# Fitting a minibinder to an ankyrin repeat protein

How can a small protein grip a surface that offers more backbone than side chain? The site on this ankyrin repeat-containing protein from Musa included a loop of alanine and glycine, flanked by polar, hydrophobic and positively charged groups. All structures and reported effects on binding came from computation, not experiment.

Target sequence: MELVPELFTPMNRELLEAARSGDTNILGTSIPDVHVTAGGNSMLHIAAKQGHTDFCKRVLDLQPLLLPLKNARGDTPLHIAARAGHHQLVNDLISTATERSAQGDDRVRSLVQMANDVRNTALHEAVQNGHEQVVDALMAKAPGVSAVANNVNGVSPLFMAVECESVPIVRRLLEAGEASCDGPNGQTALHSAVLRNHGQYINYTSM

Starting minibinder, 81 residues: MTVEEFREYLKNQKNKELKEFVEYLLKKGFYPAALVKILGKSSKSIEVILKELKKGDIEYGIDEDDLDMLEEFYKEFKKSR

In silico complex, binder last:
Amino acid sequence: MELVPELFTPMNRELLEAARSGDTNILGTSIPDVHVTAGGNSMLHIAAKQGHTDFCKRVLDLQPLLLPLKNARGDTPLHIAARAGHHQLVNDLISTATERSAQGDDRVRSLVQMANDVRNTALHEAVQNGHEQVVDALMAKAPGVSAVANNVNGVSPLFMAVECESVPIVRRLLEAGEASCDGPNGQTALHSAVLRNHGQYINYTSM
Amino acid sequence: MTVEEFREYLKNQKNKELKEFVEYLLKKGFYPAALVKILGKSSKSIEVILKELKKGDIEYGIDEDDLDMLEEFYKEFKKSR
Repeated sequence: MELVPELFTPMNRELLEAARSGDTNILGTSIPDVHVTAGGNSMLHIAAKQGHTDFCKRVLDLQPLLLPLKNARGDTPLHIAARAGHHQLVNDLISTATERSAQGDDRVRSLVQMANDVRNTALHEAVQNGHEQVVDALMAKAPGVSAVANNVNGVSPLFMAVECESVPIVRRLLEAGEASCDGPNGQTALHSAVLRNHGQYINYTSM
Repeated sequence: MTVEEFREYLKNQKNKELKEFVEYLLKKGFYPAALVKILGKSSKSIEVILKELKKGDIEYGIDEDDLDMLEEFYKEFKKSR
């Protein structure tokens, strides 16, 4: 295993506590190094978990390269915001990707499609945790995200929504029009709905 | 700490289970500076080290999510043995 300890600076208490509380006062006009915790969490990861939208915006102004940074779980800040249900922050993170790149659409698509170590995208995380407004934000900002066949164990966001029995999320994903029904071992979302004996899902899933 | 210095530290580690767990954490992307603080209690079991980390104030360089990761990865590590 190759260690690159000099690539990032160890997180310090001042920056850690600022990120946890959303206190922008200590950020100043520049932060020369990328600070990470033992588990690879940057200030952006920590603030994203808490939903500190203004703090995240300030950090991204200073350190835009944190946006695609993965921690030891493979989570980007977008994964963490989506898992936590912070839909306003999800909107802002995606908008930042658009604003900061000449290939804004490609940058947004790349960010939204990034998979963590369990091969979940941010959309999978939102679906798994029942965060309807985050699903809306991801689909509005990255319209095709639900249609991309997820290579995470063959499980699509739609299949996951059916397994979680999240009728409102199933409806949202189907209304996007091109959602993948793929599931494990060739099983589709329709097969899963029938096995769970929830007839209402049969009318919403397509083959 | 350099990669070479950390590898030398691991070679001198007598607690084989702790050494194996630290190597597992490195594969997961944990940073060596924080791992040295965990290893500083080399005569203790991993369970004791994790309990001490949970009891104390969150140390510089270790956040709540890092502690959650450590517990999760330790459970995975035990299952793989």

Initially, binder F30, Y31 and G61 surrounded target A38. Binder D66 hydrogen-bonded to target T37, G39 and N41, while binder D63, D65 and E72 formed salt bridges. Each mutant was compared with the parent sequence, meaning the best design up to that point.

## E to I at position 23, M to V at 69, F to N at 73

Due to these mutations, the predicted interaction was severely undermined, and they were discarded. No reliable pose emerged. Binder M69 had rested against target G39, A72 and R73, which shorter valine might not reach. However, F73 had also grazed the target and E23 could have mattered to the fold, so the cause remained open.

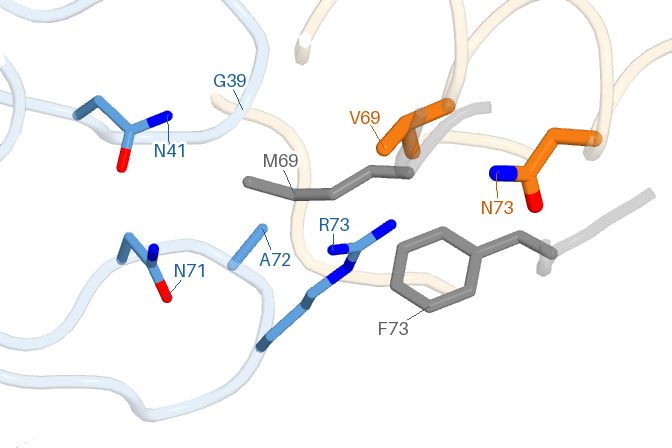
Positions 69 (M to V) and 73 (F to N) near target G39, A72 and R73, with old side chains gray, new ones orange and target residues blue. Each close-up shows one of several predicted models, with close polar atoms joined by dashes; the text goes by what most predictions agree on, which may be fewer bonds.

## A to D at position 33

The predicted binding outlook was positive, and D33 entered the parent sequence. Alanine had made no steady contact, and aspartate only brushed target P10. Binder F73 settled against target A72, while binder D63 lost its salt bridge to target R20. These shifts did not clearly explain the gain.

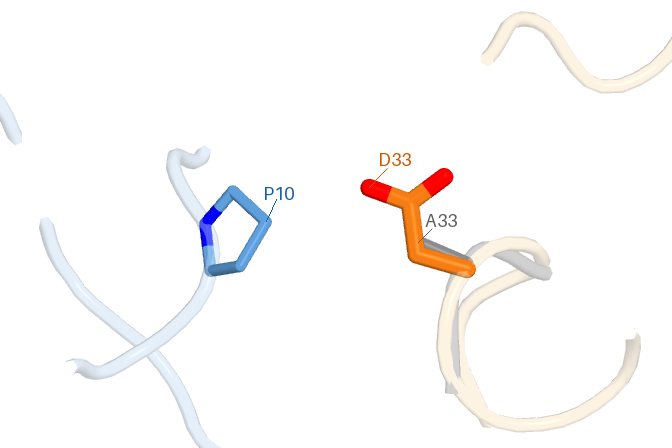
A to D at position 33, with target P10.

## Y to Q at position 31

Engineered into the parent sequence, this mutation was predicted to tighten binding and was kept. Glutamine gave up tyrosine's packing on target F8, but lay against V36 and A38 and retained the backbone hydrogen bond to A38. Binder M69 also reached target N71. A slimmer side chain may have fitted this loop more comfortably.

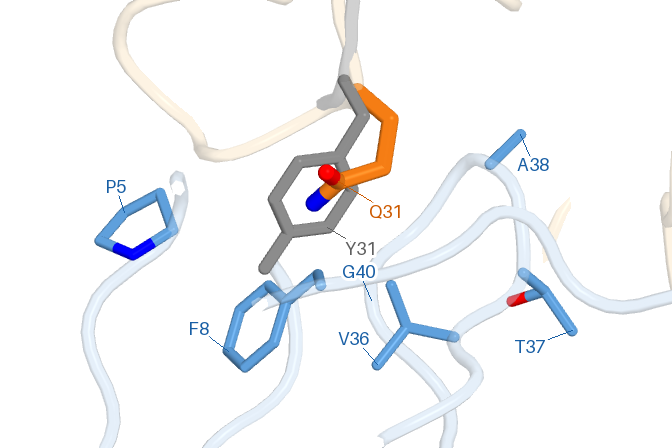
Y to Q at position 31, with target F8, V36 and A38.

## Y to P at position 60

This mutant was expected to bind on par with the parent sequence, so tyrosine stayed. Proline packed against target N12 and R13, where tyrosine had made no lasting contact. Added contact alone evidently did not guarantee a better design.

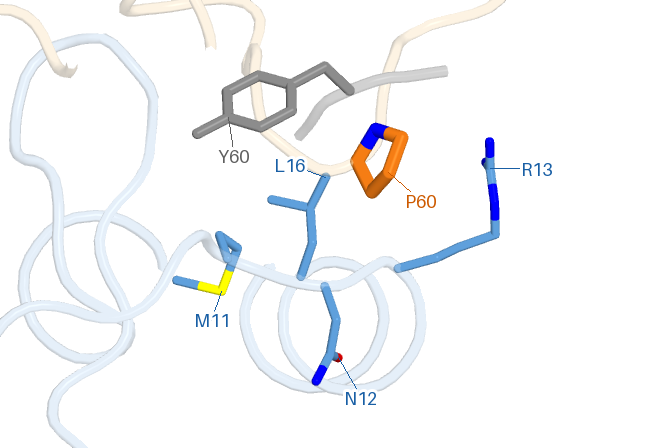
Y to P at position 60 near target N12 and R13, with the old binder laid onto the new pose.

## D to H at position 63, F to W at 73

When these mutations were introduced, modelled binding weakened, and neither was kept. Histidine extended the contact with target L16 to R20 and T37, and tryptophan added target R73 to A72. Meanwhile, binder D65 lost its bonds to target N41 and R73. The larger rings may have displaced that polar network, though neither was tested alone.

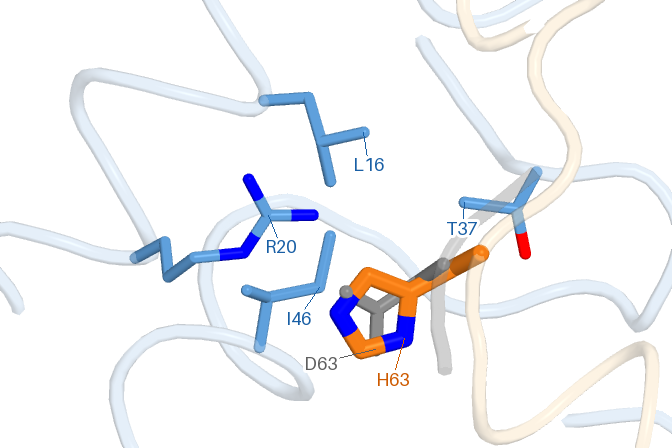
D to H at position 63, with target L16, R20 and T37.

## F to Q at position 30, I to L at 62, F to Y at 73

In this mutant, predicted recognition of the target was far poorer, and the parent sequence stood. The complex could not be placed with confidence. Binder F30 had covered target A38, G39 and A72, whereas I62 and F73 had made smaller contacts. Losing that aromatic cover was a plausible but unisolated cause.

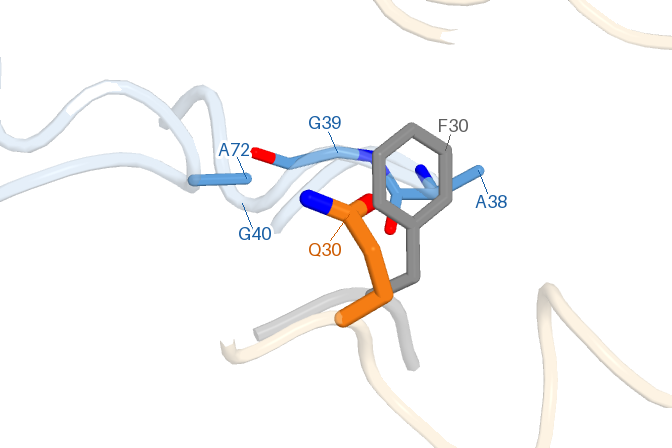
F to Q at position 30 near target A38, G39 and A72, with the mutant laid onto the parent's pose.

## N to K at position 12, A to G at 34, I to F at 62

Due to these mutations, the computed interaction was reinforced, and all were carried forward. Binder position 12 remained off the interface. G34 largely withdrew from target A38, while F62 packed against it more fully than isoleucine had. The ring may have used space freed by glycine, but credit belonged to the set.

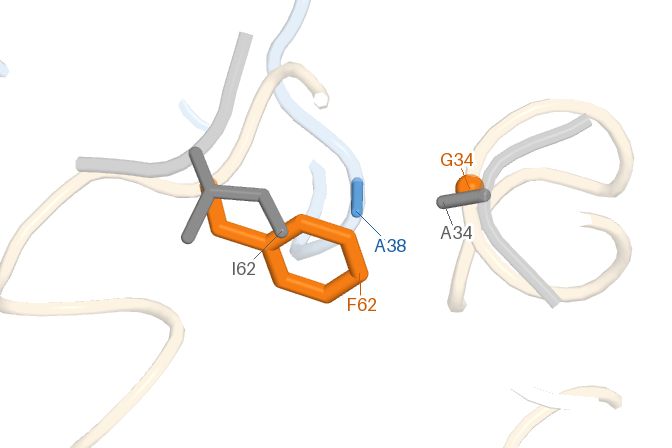
I to F at position 62 and A to G at 34, with target A38.

## D to Q at position 66

The predicted binding outlook was strongly negative, so aspartate stayed. No dependable pose was found. Binder D66 had hydrogen-bonded to target T37 and N41 and to the backbone of A38 and G39. A short carboxylate suits a loop's backbone NH groups, and longer, neutral glutamine probably could not reproduce that fit.

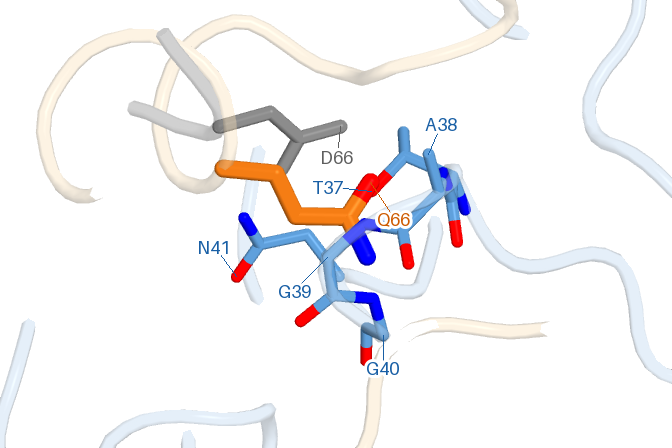
D to Q at position 66 near target T37 through N41, with the mutant laid onto the parent's pose.

## M to L at position 69

Engineered into the parent sequence, leucine loosened modelled binding greatly and was rejected. It still met target A72 and R73 but missed G39 and N71, and binder D65 lost its bonds to target N41 and R73. Methionine's long, unbranched chain apparently reached where a branched one could not, consistent with the earlier valine mutant.

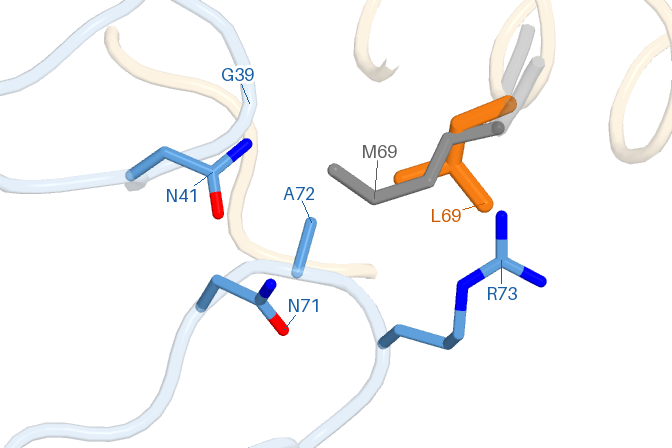
M to L at position 69, with target G39, N71, A72 and R73.

## Q to N at position 31, F to I at 62

This mutant was expected to bind more weakly than the parent sequence and was set aside. Asparagine held the backbone bond to target A38 but fell short of F8 and V36, while isoleucine only skimmed L16 and A38. Both mutations reduced packing, so either could have been responsible.

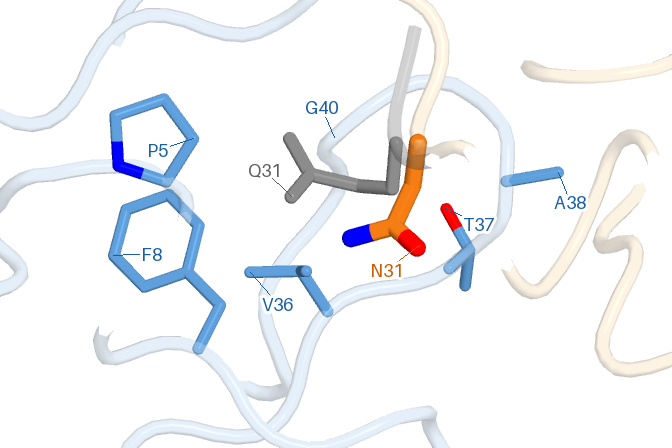
Q to N at position 31, with target F8, V36 and A38.

## Y to P at position 60, G to P at 61

When both prolines were introduced, predicted binding improved, and they joined the parent sequence. P60 again met target N12 and R13. P61 kept glycine's backbone bond to target A38 and added packing on T37. Prolines restrict backbone motion and may have held this loop in shape. P60 alone had been neutral in an earlier parent, suggesting that P61 or the pairing mattered.

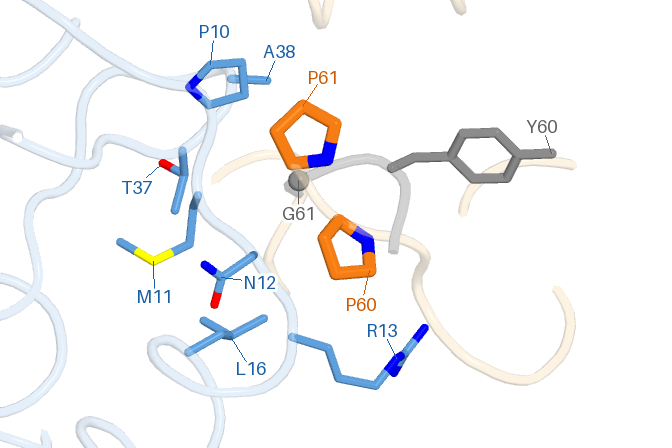
Y to P at position 60 and G to P at 61, with target N12, R13, T37 and A38.

## D to Y at position 33

In this mutant, computed recognition roughly equalled that of the parent sequence, which kept aspartate. Tyrosine added target T9 to the P10 contact and hydrogen-bonded to the V36 backbone. However, binder Q31 left target V36 and binder P61 left target T37, so gains and losses may have cancelled.

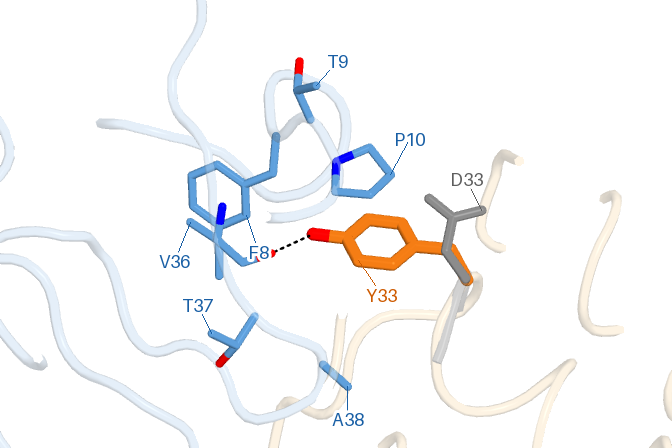
D to Y at position 33, with target T9, P10 and V36.

## E to H at position 64, D to E at 66, E to T at 72

Due to these mutations, the modelled interaction was badly undermined, and none was retained. H64, like glutamate, merely grazed target R20. E66 preserved most of aspartate's hydrogen bonds but lost the one to the target A38 backbone. T72 gave up the salt bridge to target R73, and binder D65 lost its bonds to target N41 and R73. The damage could not be assigned to one mutation.

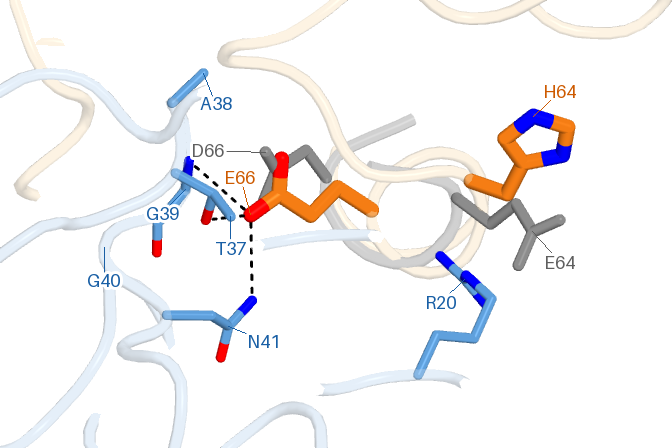
D to E at position 66 and E to H at 64, with target R20 and T37 through N41.

## P to K at position 61

The predicted binding outlook was negative, and proline remained. Lysine kept the backbone bond to target A38 but packed on P10 instead of T37. Like the original glycine, it lacked proline's ring, supporting a role for rigidity or T37 packing.

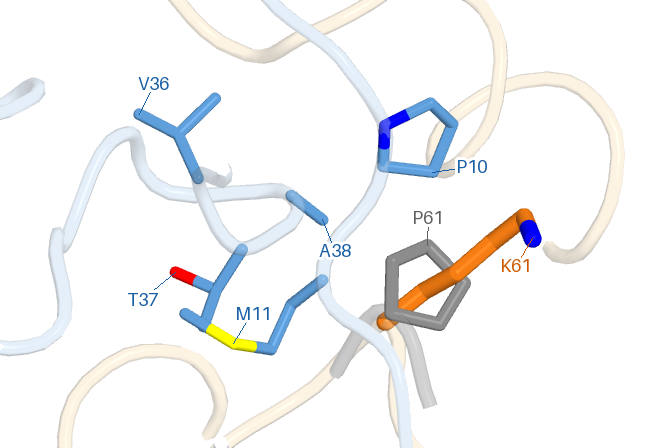
P to K at position 61, with target P10, T37 and A38.

## E to Q at position 59, E to F at 64, D to M at 66

Engineered into the parent sequence, these mutations sharply loosened predicted binding and were dropped. No trustworthy pose remained. The glutamates had only brushed target R13 and R20, whereas methionine could not replace the hydrogen bonds of binder D66, making that loss the likeliest cause.

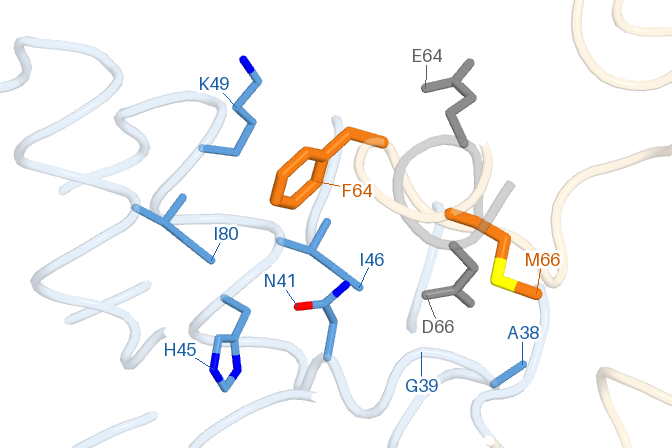
D to M at position 66 and E to F at 64, with target A38, G39, N41 and K49.

## F to P at position 30

This mutant was expected to bind far more weakly, so phenylalanine stayed. Proline lost target G39 and A72 and scarcely reached A38, while binder M69 also left target A72. A broad ring probably covered these small residues as proline could not, although backbone strain may have contributed.

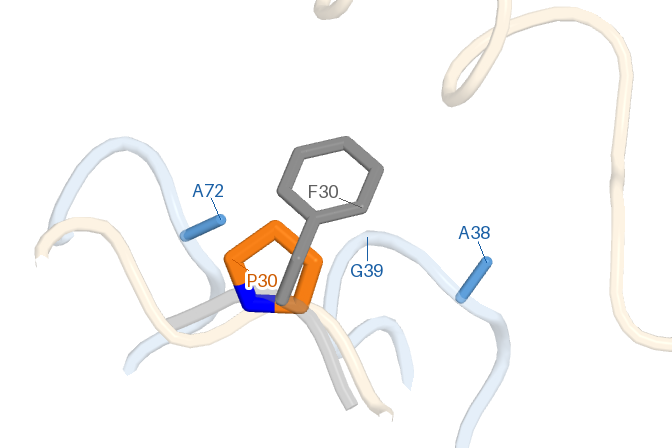
F to P at position 30, with target A38, G39 and A72.

## What this target wants from a binder

The best design carried K12, Q31, D33, G34, P60, P61 and F62. Its interface was confidently modelled, and its predicted binding far exceeded that of the start.

Final sequence: MTVEEFREYLKKQKNKELKEFVEYLLKKGFQPDGLVKILGKSSKSIEVILKELKKGDIEPPFDEDDLDMLEEFYKEFKKSR

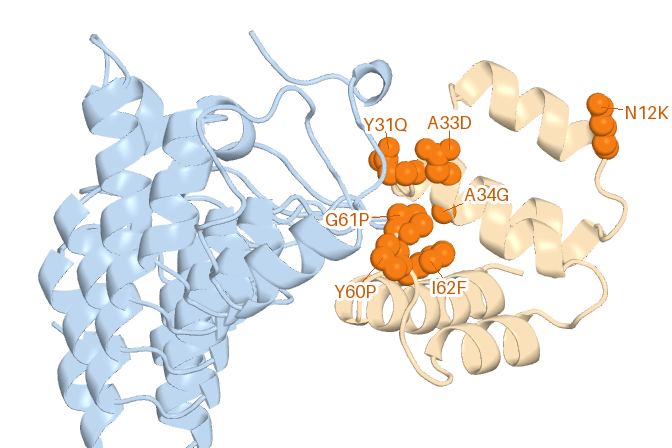
The final complex, with the target pale blue, the binder pale orange and side chains differing from the start as orange spheres.

The predictions favored enclosing the target loop around A38 and G39. On the binder, that meant an aromatic ring at 30, a short carboxylate at 66 and unbranched methionine at 69. Glutamine at 31 and proline at 61 combined backbone bonds to target A38 with close packing, while F62 was favored only as part of a set. Acidic D65 and E72 complemented the target's K49 and R73, though neither was tested alone. Binder position 33 accepted aspartate or tyrosine about equally.

The predictions argued against replacing binder D66, branching at 69, removing the aromatic ring at 30, or adding contacts at the cost of the polar network around target N41 and R73.